Replacement by replacement: a minibinder against a SocA-like Panacea domain protein

The target is the antitoxin SocA-like Panacea domain-containing protein, or possibly one domain of it.

Target sequence: MKQKERLKWFCNEILRRKLSLDDFDDKLIIQKAVYIAQKLGMDFNYNFGWHVRGVYSSALTVDIYEINDQDLEYSPSPKEREIAEKLLTIRNVFGHISRTFELISTVMYAREDRGMKDSEITEFVKIVKPWFSEKEIERAIQESYKLN

Starting binder sequence: DKEDIKKLKFQFEEILEELFDLIEFFISNHIKNGGGSKKFKEFRKKLSRLFKRLEEIFSKLEEEAPDDYDYSDDEYYYDRMKRMIRFISKKIRR

The two are predicted to dock like this:
Amino acid sequence: MKQKERLKWFCNEILRRKLSLDDFDDKLIIQKAVYIAQKLGMDFNYNFGWHVRGVYSSALTVDIYEINDQDLEYSPSPKEREIAEKLLTIRNVFGHISRTFELISTVMYAREDRGMKDSEITEFVKIVKPWFSEKEIERAIQESYKLN
Amino acid sequence: DKEDIKKLKFQFEEILEELFDLIEFFISNHIKNGGGSKKFKEFRKKLSRLFKRLEEIFSKLEEEAPDDYDYSDDEYYYDRMKRMIRFISKKIRR
Repeated sequence: MKQKERLKWFCNEILRRKLSLDDFDDKLIIQKAVYIAQKLGMDFNYNFGWHVRGVYSSALTVDIYEINDQDLEYSPSPKEREIAEKLLTIRNVFGHISRTFELISTVMYAREDRGMKDSEITEFVKIVKPWFSEKEIERAIQESYKLN
Repeated sequence: DKEDIKKLKFQFEEILEELFDLIEFFISNHIKNGGGSKKFKEFRKKLSRLFKRLEEIFSKLEEEAPDDYDYSDDEYYYDRMKRMIRFISKKIRR
């Protein structure tokens, strides 16, 4: 019932500014951030698939476009604030929020949705995202455990 | 023309998804079976043909789109697909 209000609050919180629909990075950041938040217990009820763009929900894209120009108010719970703070803490581990959330979400997908162990995660990510080094992938595995 | 660009964009997305599905098939077999086999020769040929088609569609987007068309999303995924296929090609040779 307050899903769109919460989504608007969460987008503003993670980006620390208004989301730009014309910004390729903003849309990617939010897809990955919402996926991570759902895995941490902030359930927006989006079904994420695995696509060439990584974890992705078309329903989330529809909602982002719908709410972007709306002035929505939301008062987050302590748990919701805690989850947002965890994402803000890690947001620049790999130098850029988009790069960080891309890698973290891919690692969490491999572990939690595909049931992979850490060595399998590393090989999976090397194939699907060869622009990440092995050291970066191993660091992302460590960071993903810290989020819990 | 807007309709022509929409058709090219749709084709680009379809080929990206098909390439990614083939890569997922490779991953399933590679992780489970521990390496390349001669069975992957046919997959490599199909990857090459589909990527060549992706390349042709991207070139048409660059040539035929209006000057104000933003390719940044298309170029980003084209380059990322190219990197994936290069990496897989090296793995199959082993």

Every structure and binding effect described here is computed from structure-based predictions; none has been measured.

Q: Arg80 sits in the binder's helix 3. Is p.Arg80Ser tolerated in the starting design, the first parent, without loss of affinity?

A: No, a large loss of affinity is predicted, and the parent stays as it is. Arg80 forms a salt bridge with the target's Glu102 and lies against the target's Trp131. With Ser80 the model no longer settles on a trustworthy placement of the binder, so no new contacts can be read. Serine is short and uncharged, so it cannot replace the salt bridge, which probably contributes to the loss.

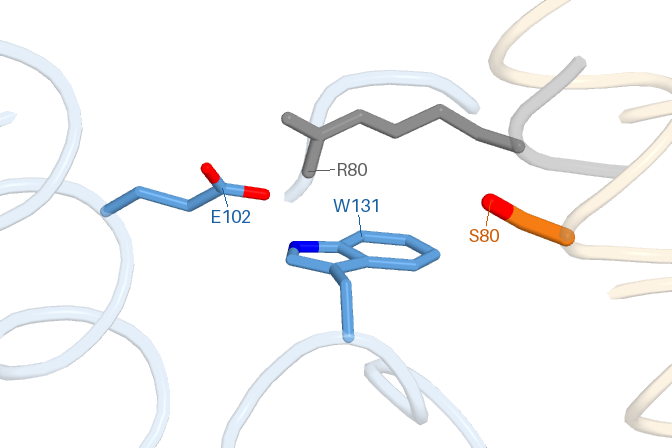
Close-up of p.Arg80Ser, with the old side chain in gray, the new one in orange, and the target's Glu102 and Trp131 in blue. Dashes in these pictures mark polar contacts in a single prediction; the text goes by what most predictions agree on, which may be fewer bonds.

Q: Position 24 is in helix 1. Would the p.Glu24Thr variant bind the target less well than the parent?

A: No, it is predicted to bind better, and Thr24 is carried forward. Glu24 hydrogen-bonds to the target's Trp50, rests against it, and forms a salt bridge with the target's Arg114. Thr24 gives up the salt bridge but keeps both Trp50 contacts and adds one with the target's Phe124. Elsewhere, the binder's Glu17 now reaches the target's His51 and Val52, while His30 and Lys91 lose their polar contacts with the target's Glu123. A smaller, uncharged side chain may suit the aromatic surroundings better, though the shifts elsewhere could matter as much.

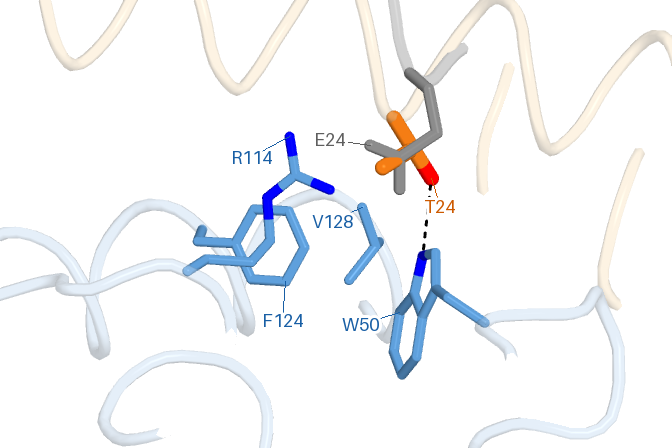
Close-up of p.Glu24Thr, with the target's Trp50, Arg114, Phe124 and Val128.

Q: Ile27 lies one helical turn further along helix 1. Is the p.Ile27Trp variant a weaker or stronger partner for the target?

A: Weaker, the model predicts, so Ile27 stays. In the parent, Ile27 touches the target's Ile127. Trp27 touches more of the target: Met116, Glu123, Phe124 and Ile127. Yet the binder's Thr24 loses its packing against the target's Trp50 and Phe124, and Ile31 loses its contact with the target's Glu120. A likely reading is that the bulky tryptophan gains its own contacts at its neighbors' expense.

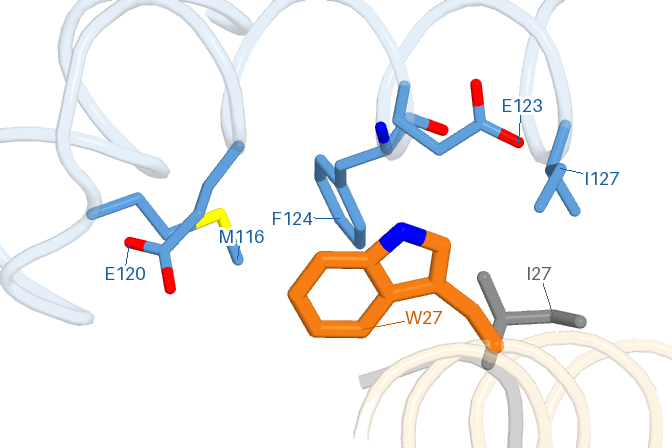
Close-up of p.Ile27Trp, with the target's Met116, Glu120, Glu123, Phe124 and Ile127.

Q: Asp73 is in helix 3. Determine whether the p.Asp73Glu variant retains, exceeds, or falls short of the binding of the parent.

A: It exceeds it, by prediction, and Glu73 joins Thr24 in the parent. Asp73 only leans on the target's Phe24 in the parent's model. Glu73 keeps that contact and adds a salt bridge with the target's Arg53. The two side chains carry the same charge, but glutamate is longer, which may help it reach the arginine.

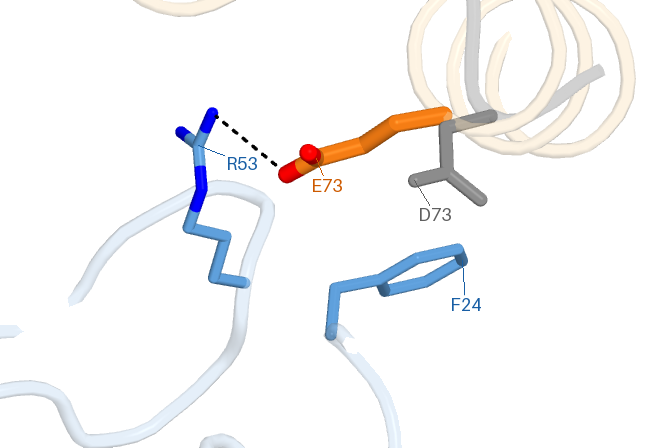
Close-up of p.Asp73Glu, with the target's Phe24 and Arg53.

Q: Is p.Ile27Ser, a polar replacement in helix 1, tolerated without loss of affinity?

A: Yes, tolerated, with predicted affinity about unchanged; the parent keeps Ile27. Ile27 now touches both Phe124 and Ile127 of the target, and Ser27 still touches both. The binder's Lys91 also regains a salt bridge with the target's Glu123. Serine offers less greasy surface, but the kept contacts and the added salt bridge may offset that.

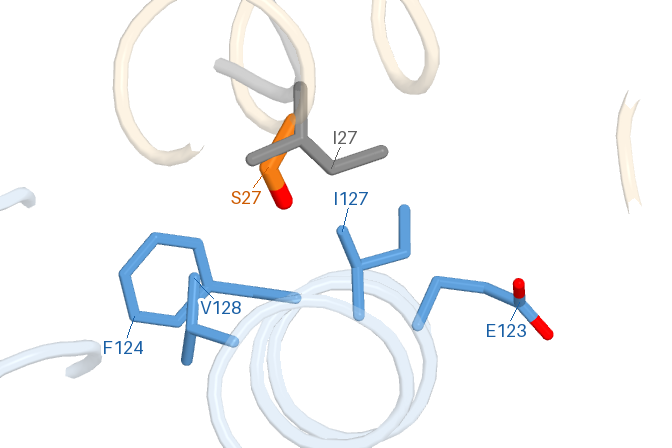
Close-up of p.Ile27Ser, with the target's Glu123, Phe124, Ile127 and Val128.

Q: Glu17 is in helix 1. Would the p.Glu17Asp variant bind the target less well than the parent?

A: Yes, less well, according to the prediction, so Glu17 stays. Glu17 lies against the target's His51 and Val52 and hydrogen-bonds to the backbone of Val52. Asp17 keeps only a marginal contact with Val52. The binder's Ile27 and Met84 also lose contacts, with the target's Phe124 and Trp131 respectively. Aspartate has the same charge but is shorter, so reach is the probable problem.

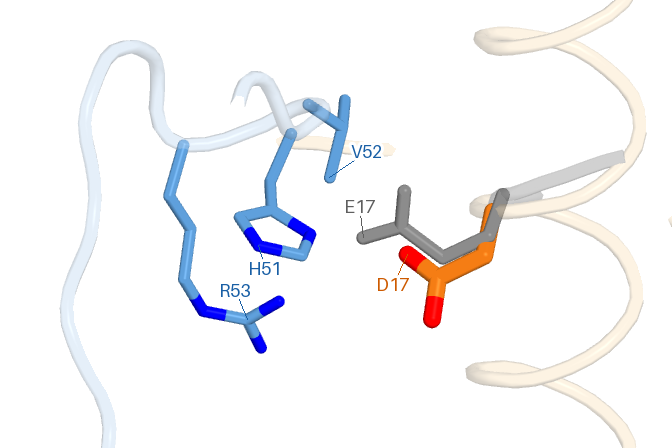
Close-up of p.Glu17Asp, with the target's His51, Val52 and Arg53.

Q: Tyr77 is in helix 3. Is the p.Tyr77Phe variant a weaker or stronger partner for the target?

A: Apparently neither; predicted binding is about the same, and the parent keeps Tyr77. Both side chains lie against the target's Val52 and Arg53. The replacement removes only a hydroxyl group, which makes no hydrogen bond to the target in the parent's model. The aromatic ring therefore seems to be the part that counts here.

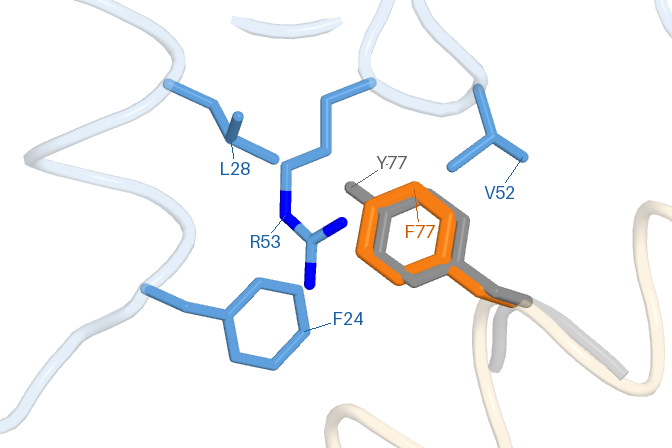
Close-up of p.Tyr77Phe, with the target's Phe24, Leu28, Val52 and Arg53.

Q: Determine whether the p.Thr24Leu variant, altered in helix 1, retains, exceeds, or falls short of the binding of the parent.

A: It falls far short of it in the prediction, and Thr24 stays. Thr24 hydrogen-bonds to the target's Trp50 and touches both Trp50 and Phe124. Leu24 touches only Trp50, and its side chain cannot form a hydrogen bond. The binder's Glu17 loses all its contacts with His51 and Val52, while Tyr76 and Tyr77 gain contacts with the target's Leu28 and Phe24. Losing the hydrogen bond probably hurts, and the gains do not make up for the losses.

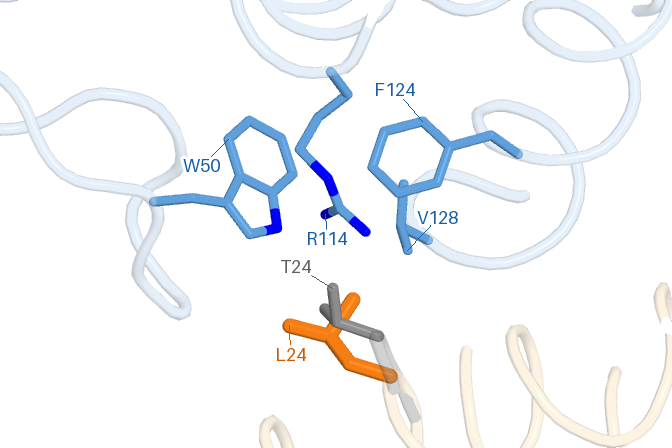
Close-up of p.Thr24Leu, with the target's Trp50, Arg114, Phe124 and Val128.

Q: Met84 is in helix 3. Is p.Met84Leu tolerated without loss of affinity?

A: No, affinity is predicted to drop sharply, so Met84 stays. Met84 touches the target's Val128, Pro130 and Trp131; Leu84 keeps the first two and loses Trp131. The binder's Arg83 also leaves Trp131, and Ile27 and Ile88 lose contacts with the target's Phe124 and Ile127. A new hydrogen bond from Glu17 to His51 does not compensate. Both side chains are nonpolar, so the longer, more flexible shape of methionine may be what matters.

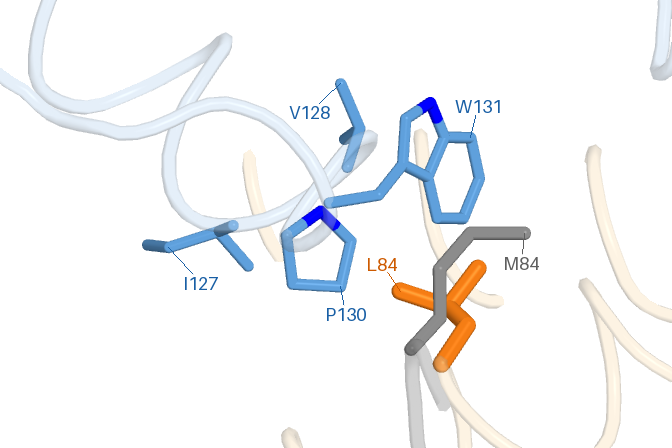
Close-up of p.Met84Leu, with the target's Ile127, Val128, Pro130 and Trp131.

Q: Glu13 is near the start of helix 1. Would the p.Glu13Phe variant bind the target less well than the parent?

A: No, about as well, the prediction says, and the parent keeps Glu13. Glu13 forms a salt bridge with the target's Arg53, whereas Phe13 lies against the same arginine. An aromatic ring can pack favorably against an arginine side chain, which may be why one kind of contact stands in for the other.

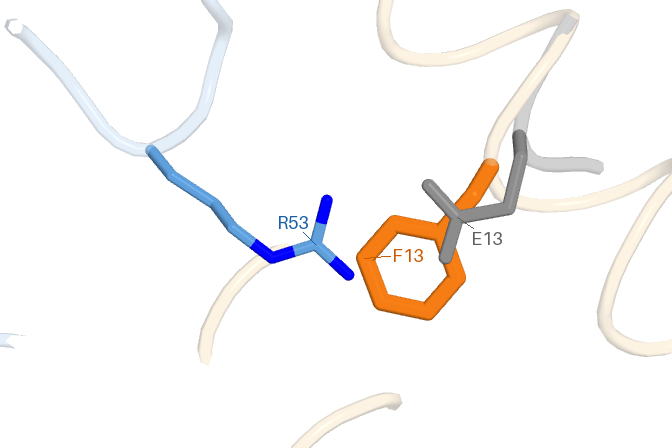
Close-up of p.Glu13Phe, with the target's Arg53.

Q: Phe87 is in helix 3. Is the p.Phe87Trp variant a weaker or stronger partner for the target?

A: Weaker, it appears from the prediction, so Phe87 stays. Phe87 touches the target's Ile127 and Pro130. Trp87 keeps both and adds a hydrogen bond to the backbone of the target's Lys126, while the binder's Ile27 loses its contact with Phe124. The local contacts alone would not suggest a worse result; the larger ring may cost something in fit that they do not show.

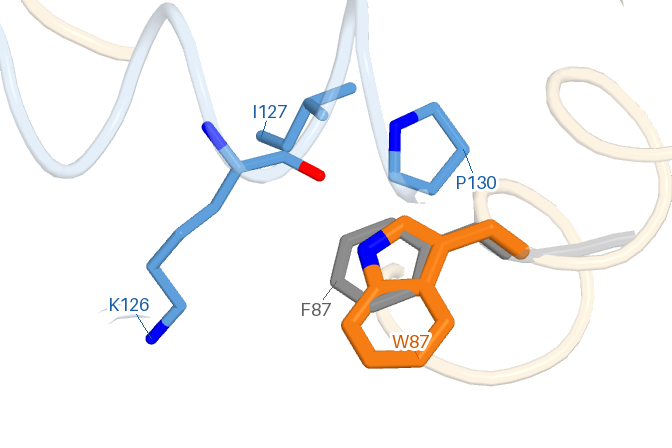
Close-up of p.Phe87Trp, with the target's Lys126, Ile127 and Pro130.

Q: Determine whether the p.Ile27Asn variant, altered in helix 1, retains, exceeds, or falls short of the binding of the parent.

A: It falls far short of it, by prediction, and Ile27 stays. Asn27 still touches the target's Ile127 but loses Phe124. Nearby, the binder's Thr24 loses its hydrogen bond and packing with Trp50, and Ser28 loses its hydrogen bond to the target's Arg114. Lys91 gains a salt bridge with Glu123, as it does with Ser27. Since the polar serine is tolerated here, polarity alone cannot be the explanation; asparagine's bulkier polar group may be harder to accommodate.

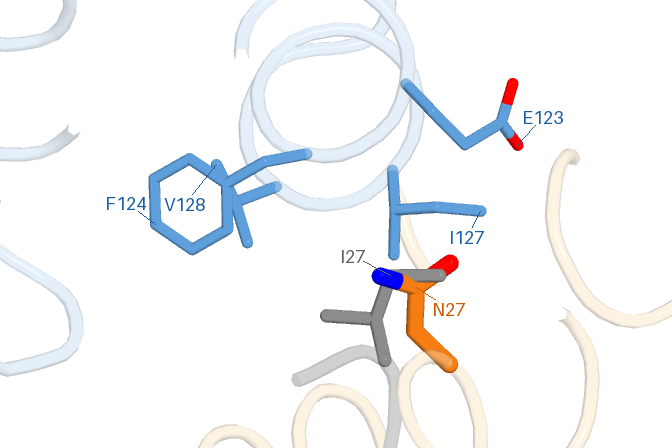
Close-up of p.Ile27Asn, with the target's Glu123, Phe124, Ile127 and Val128.

Q: Phe20 is in helix 1. Is p.Phe20Trp tolerated without loss of affinity?

A: No, a large loss of affinity is predicted, so Phe20 stays. Phe20 nestles against the target's Trp50, His51 and Val52. Trp20 keeps those contacts, adds Val128, and hydrogen-bonds to the backbone of Trp50 and His51. However, the binder's Glu17 loses its contacts with Val52, and Met84 loses Pro130. The larger ring may crowd the site and displace these neighbors.

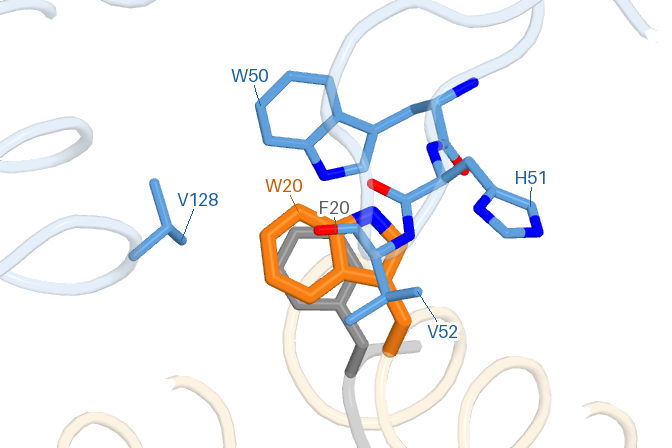
Close-up of p.Phe20Trp, with the target's Trp50, His51, Val52 and Val128.

Q: Arg83 is in helix 3. Would the p.Arg83His variant bind the target less well than the parent?

A: Yes, less well in the prediction, and Arg83 stays. Arg83 lies against the target's Trp131. His83 keeps that contact and adds Pro130, with no contacts lost elsewhere. The listed contacts therefore do not explain this result.

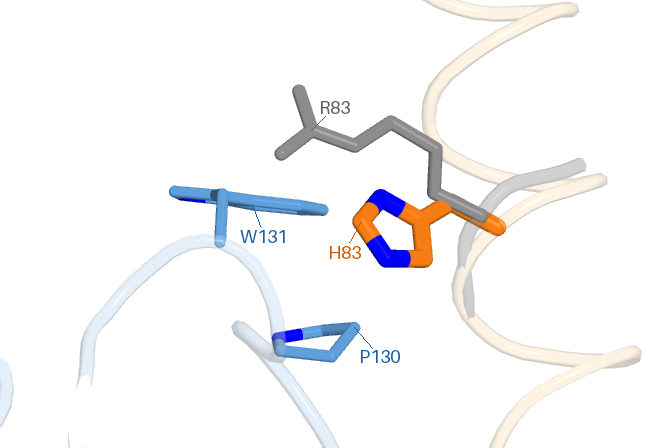
Close-up of p.Arg83His, with the target's Pro130 and Trp131.

Q: Ile31 is in helix 1. Is the p.Ile31Ser variant a weaker or stronger partner for the target?

A: Much weaker, the model predicts, so Ile31 stays. Ile31 touches the target's Glu120, Glu123 and Phe124, and Ser31 holds no lasting contact with any of them. The binder's Ile27 also loses Phe124, and Met84 loses Trp131. Serine is small and polar, so the loss of nonpolar surface beside Phe124 is a likely cause.

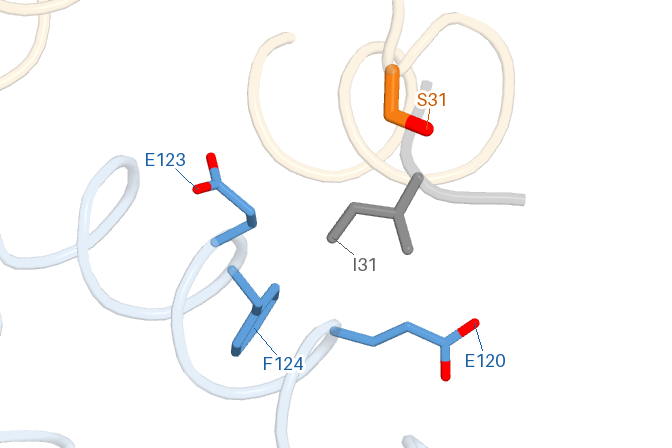
Close-up of p.Ile31Ser, with the target's Glu120, Glu123 and Phe124.

Q: Determine whether the p.Glu17Leu variant, altered in helix 1, retains, exceeds, or falls short of the binding of the parent.

A: It falls far short of it, as predicted, and Glu17 stays. Leu17 keeps only slight contact with the target's His51 and Val52, and the hydrogen bond to Val52's backbone is gone. The binder's Ile27 loses Phe124, and Met84 loses Pro130 and Trp131. Leucine's side chain cannot hydrogen-bond, which probably matters. Alongside the aspartate result, this suggests that position 17 needs both a polar end and enough length.

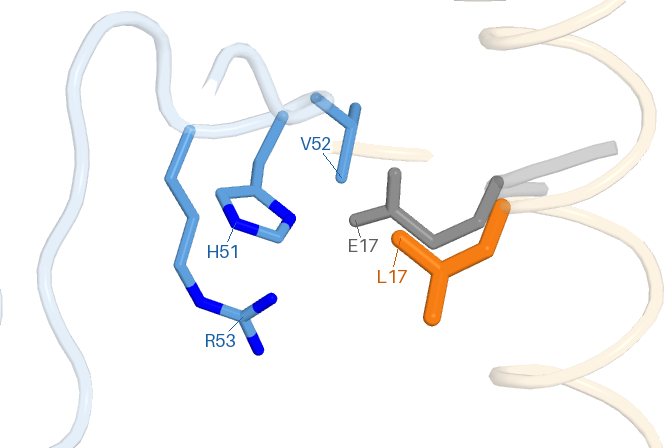
Close-up of p.Glu17Leu, with the target's His51, Val52 and Arg53.

Q: Is p.Ile27Ala, a smaller nonpolar replacement in helix 1, tolerated without loss of affinity?

A: Yes, and affinity is even predicted to improve, so Ala27 is carried forward with Thr24 and Glu73. Ala27 still touches the target's Phe124 and Ile127. Around it, the binder's Ile23 gains the target's Val128, while Phe26 and His30 gain Ile127. A small side chain may let the neighbors settle closer, which fits with serine being tolerated here and the larger tryptophan and asparagine being worse.

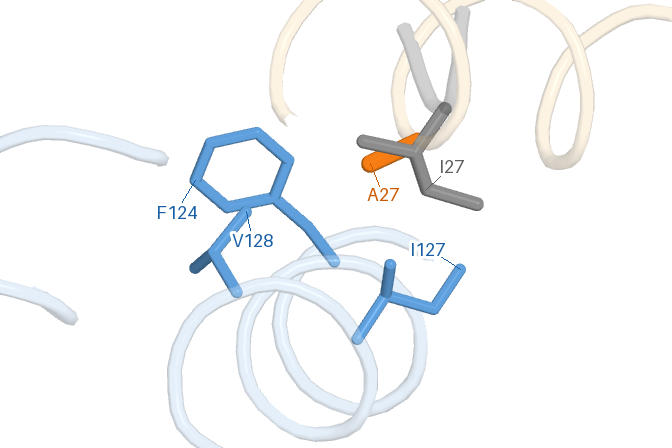
Close-up of p.Ile27Ala, with the target's Phe124, Ile127 and Val128.

Q: Would the p.Ala27Pro variant, again altered in helix 1, bind the target less well than the parent?

A: Yes, less well, by prediction, so Ala27 stays. Pro27 has no lasting contact with the target. The binder's Ile23 and Phe26 lose the contacts gained in the previous step, and Ser28 loses its hydrogen bond to Arg114, while Phe25 gains contact with that arginine. Proline is small too, but it disfavors the middle of a helix, so a disturbed helix 1 is a reasonable suspect.

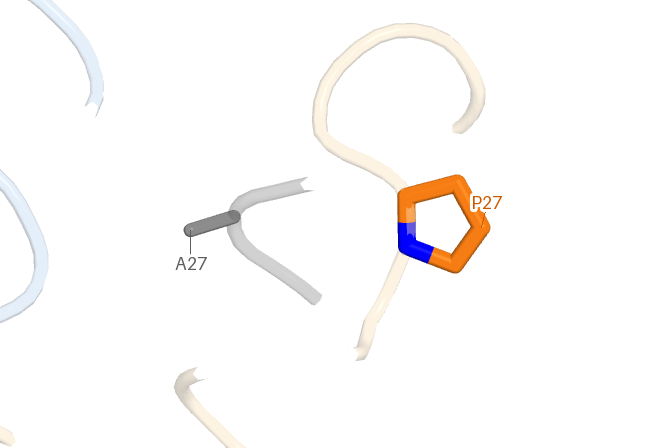
Close-up of p.Ala27Pro, with the old binder laid onto the new pose and no target residue close enough to be drawn.

The best design overall carries three replacements, p.Glu24Thr, p.Ile27Ala and p.Asp73Glu, and is predicted to bind far better than the starting design.

Final binder sequence: DKEDIKKLKFQFEEILEELFDLITFFASNHIKNGGGSKKFKEFRKKLSRLFKRLEEIFSKLEEEAPDDYDYSEDEYYYDRMKRMIRFISKKIRR

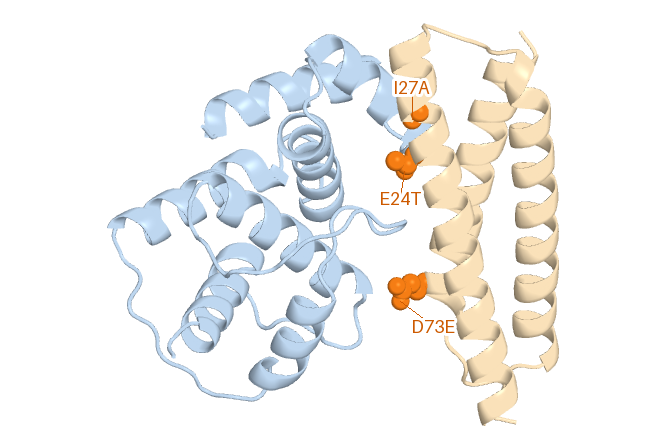
The whole final complex, with the target in pale blue, the binder in pale orange, and the side chains that differ from the start as orange spheres.

What does this target want from a binder? The predictions favor two helices that share the work. On helix 1, position 17 calls for glutamate, long enough to hydrogen-bond to the backbone of the target's Val52; a shorter acid or a greasy leucine is disfavored. Position 20 favors phenylalanine over tryptophan against Trp50, His51 and Val52. Position 24 favors threonine, small and able to hydrogen-bond to Trp50, over glutamate and especially leucine. Position 27 favors alanine, with serine and isoleucine behind it; tryptophan, asparagine and proline are best avoided. Position 31 needs nonpolar bulk near Phe124, at least compared with serine. Position 13 is more forgiving, since glutamate and phenylalanine both find a use for Arg53.

On helix 3, position 73 favors glutamate, which can pair with Arg53. Position 77 accepts tyrosine or phenylalanine, so an aromatic ring appears sufficient. Position 80 favors arginine, facing Glu102 and Trp131, over serine. Position 84 favors methionine over leucine beside Val128, Pro130 and Trp131. Position 87 favors phenylalanine over tryptophan, and position 83 arginine over histidine, though the contacts explain neither preference well.

The broader lesson is to judge a replacement by its neighbors as well as by its own contacts. Tryptophan at positions 20, 27 and 87 gains contacts of its own, yet each time the predicted binding falls.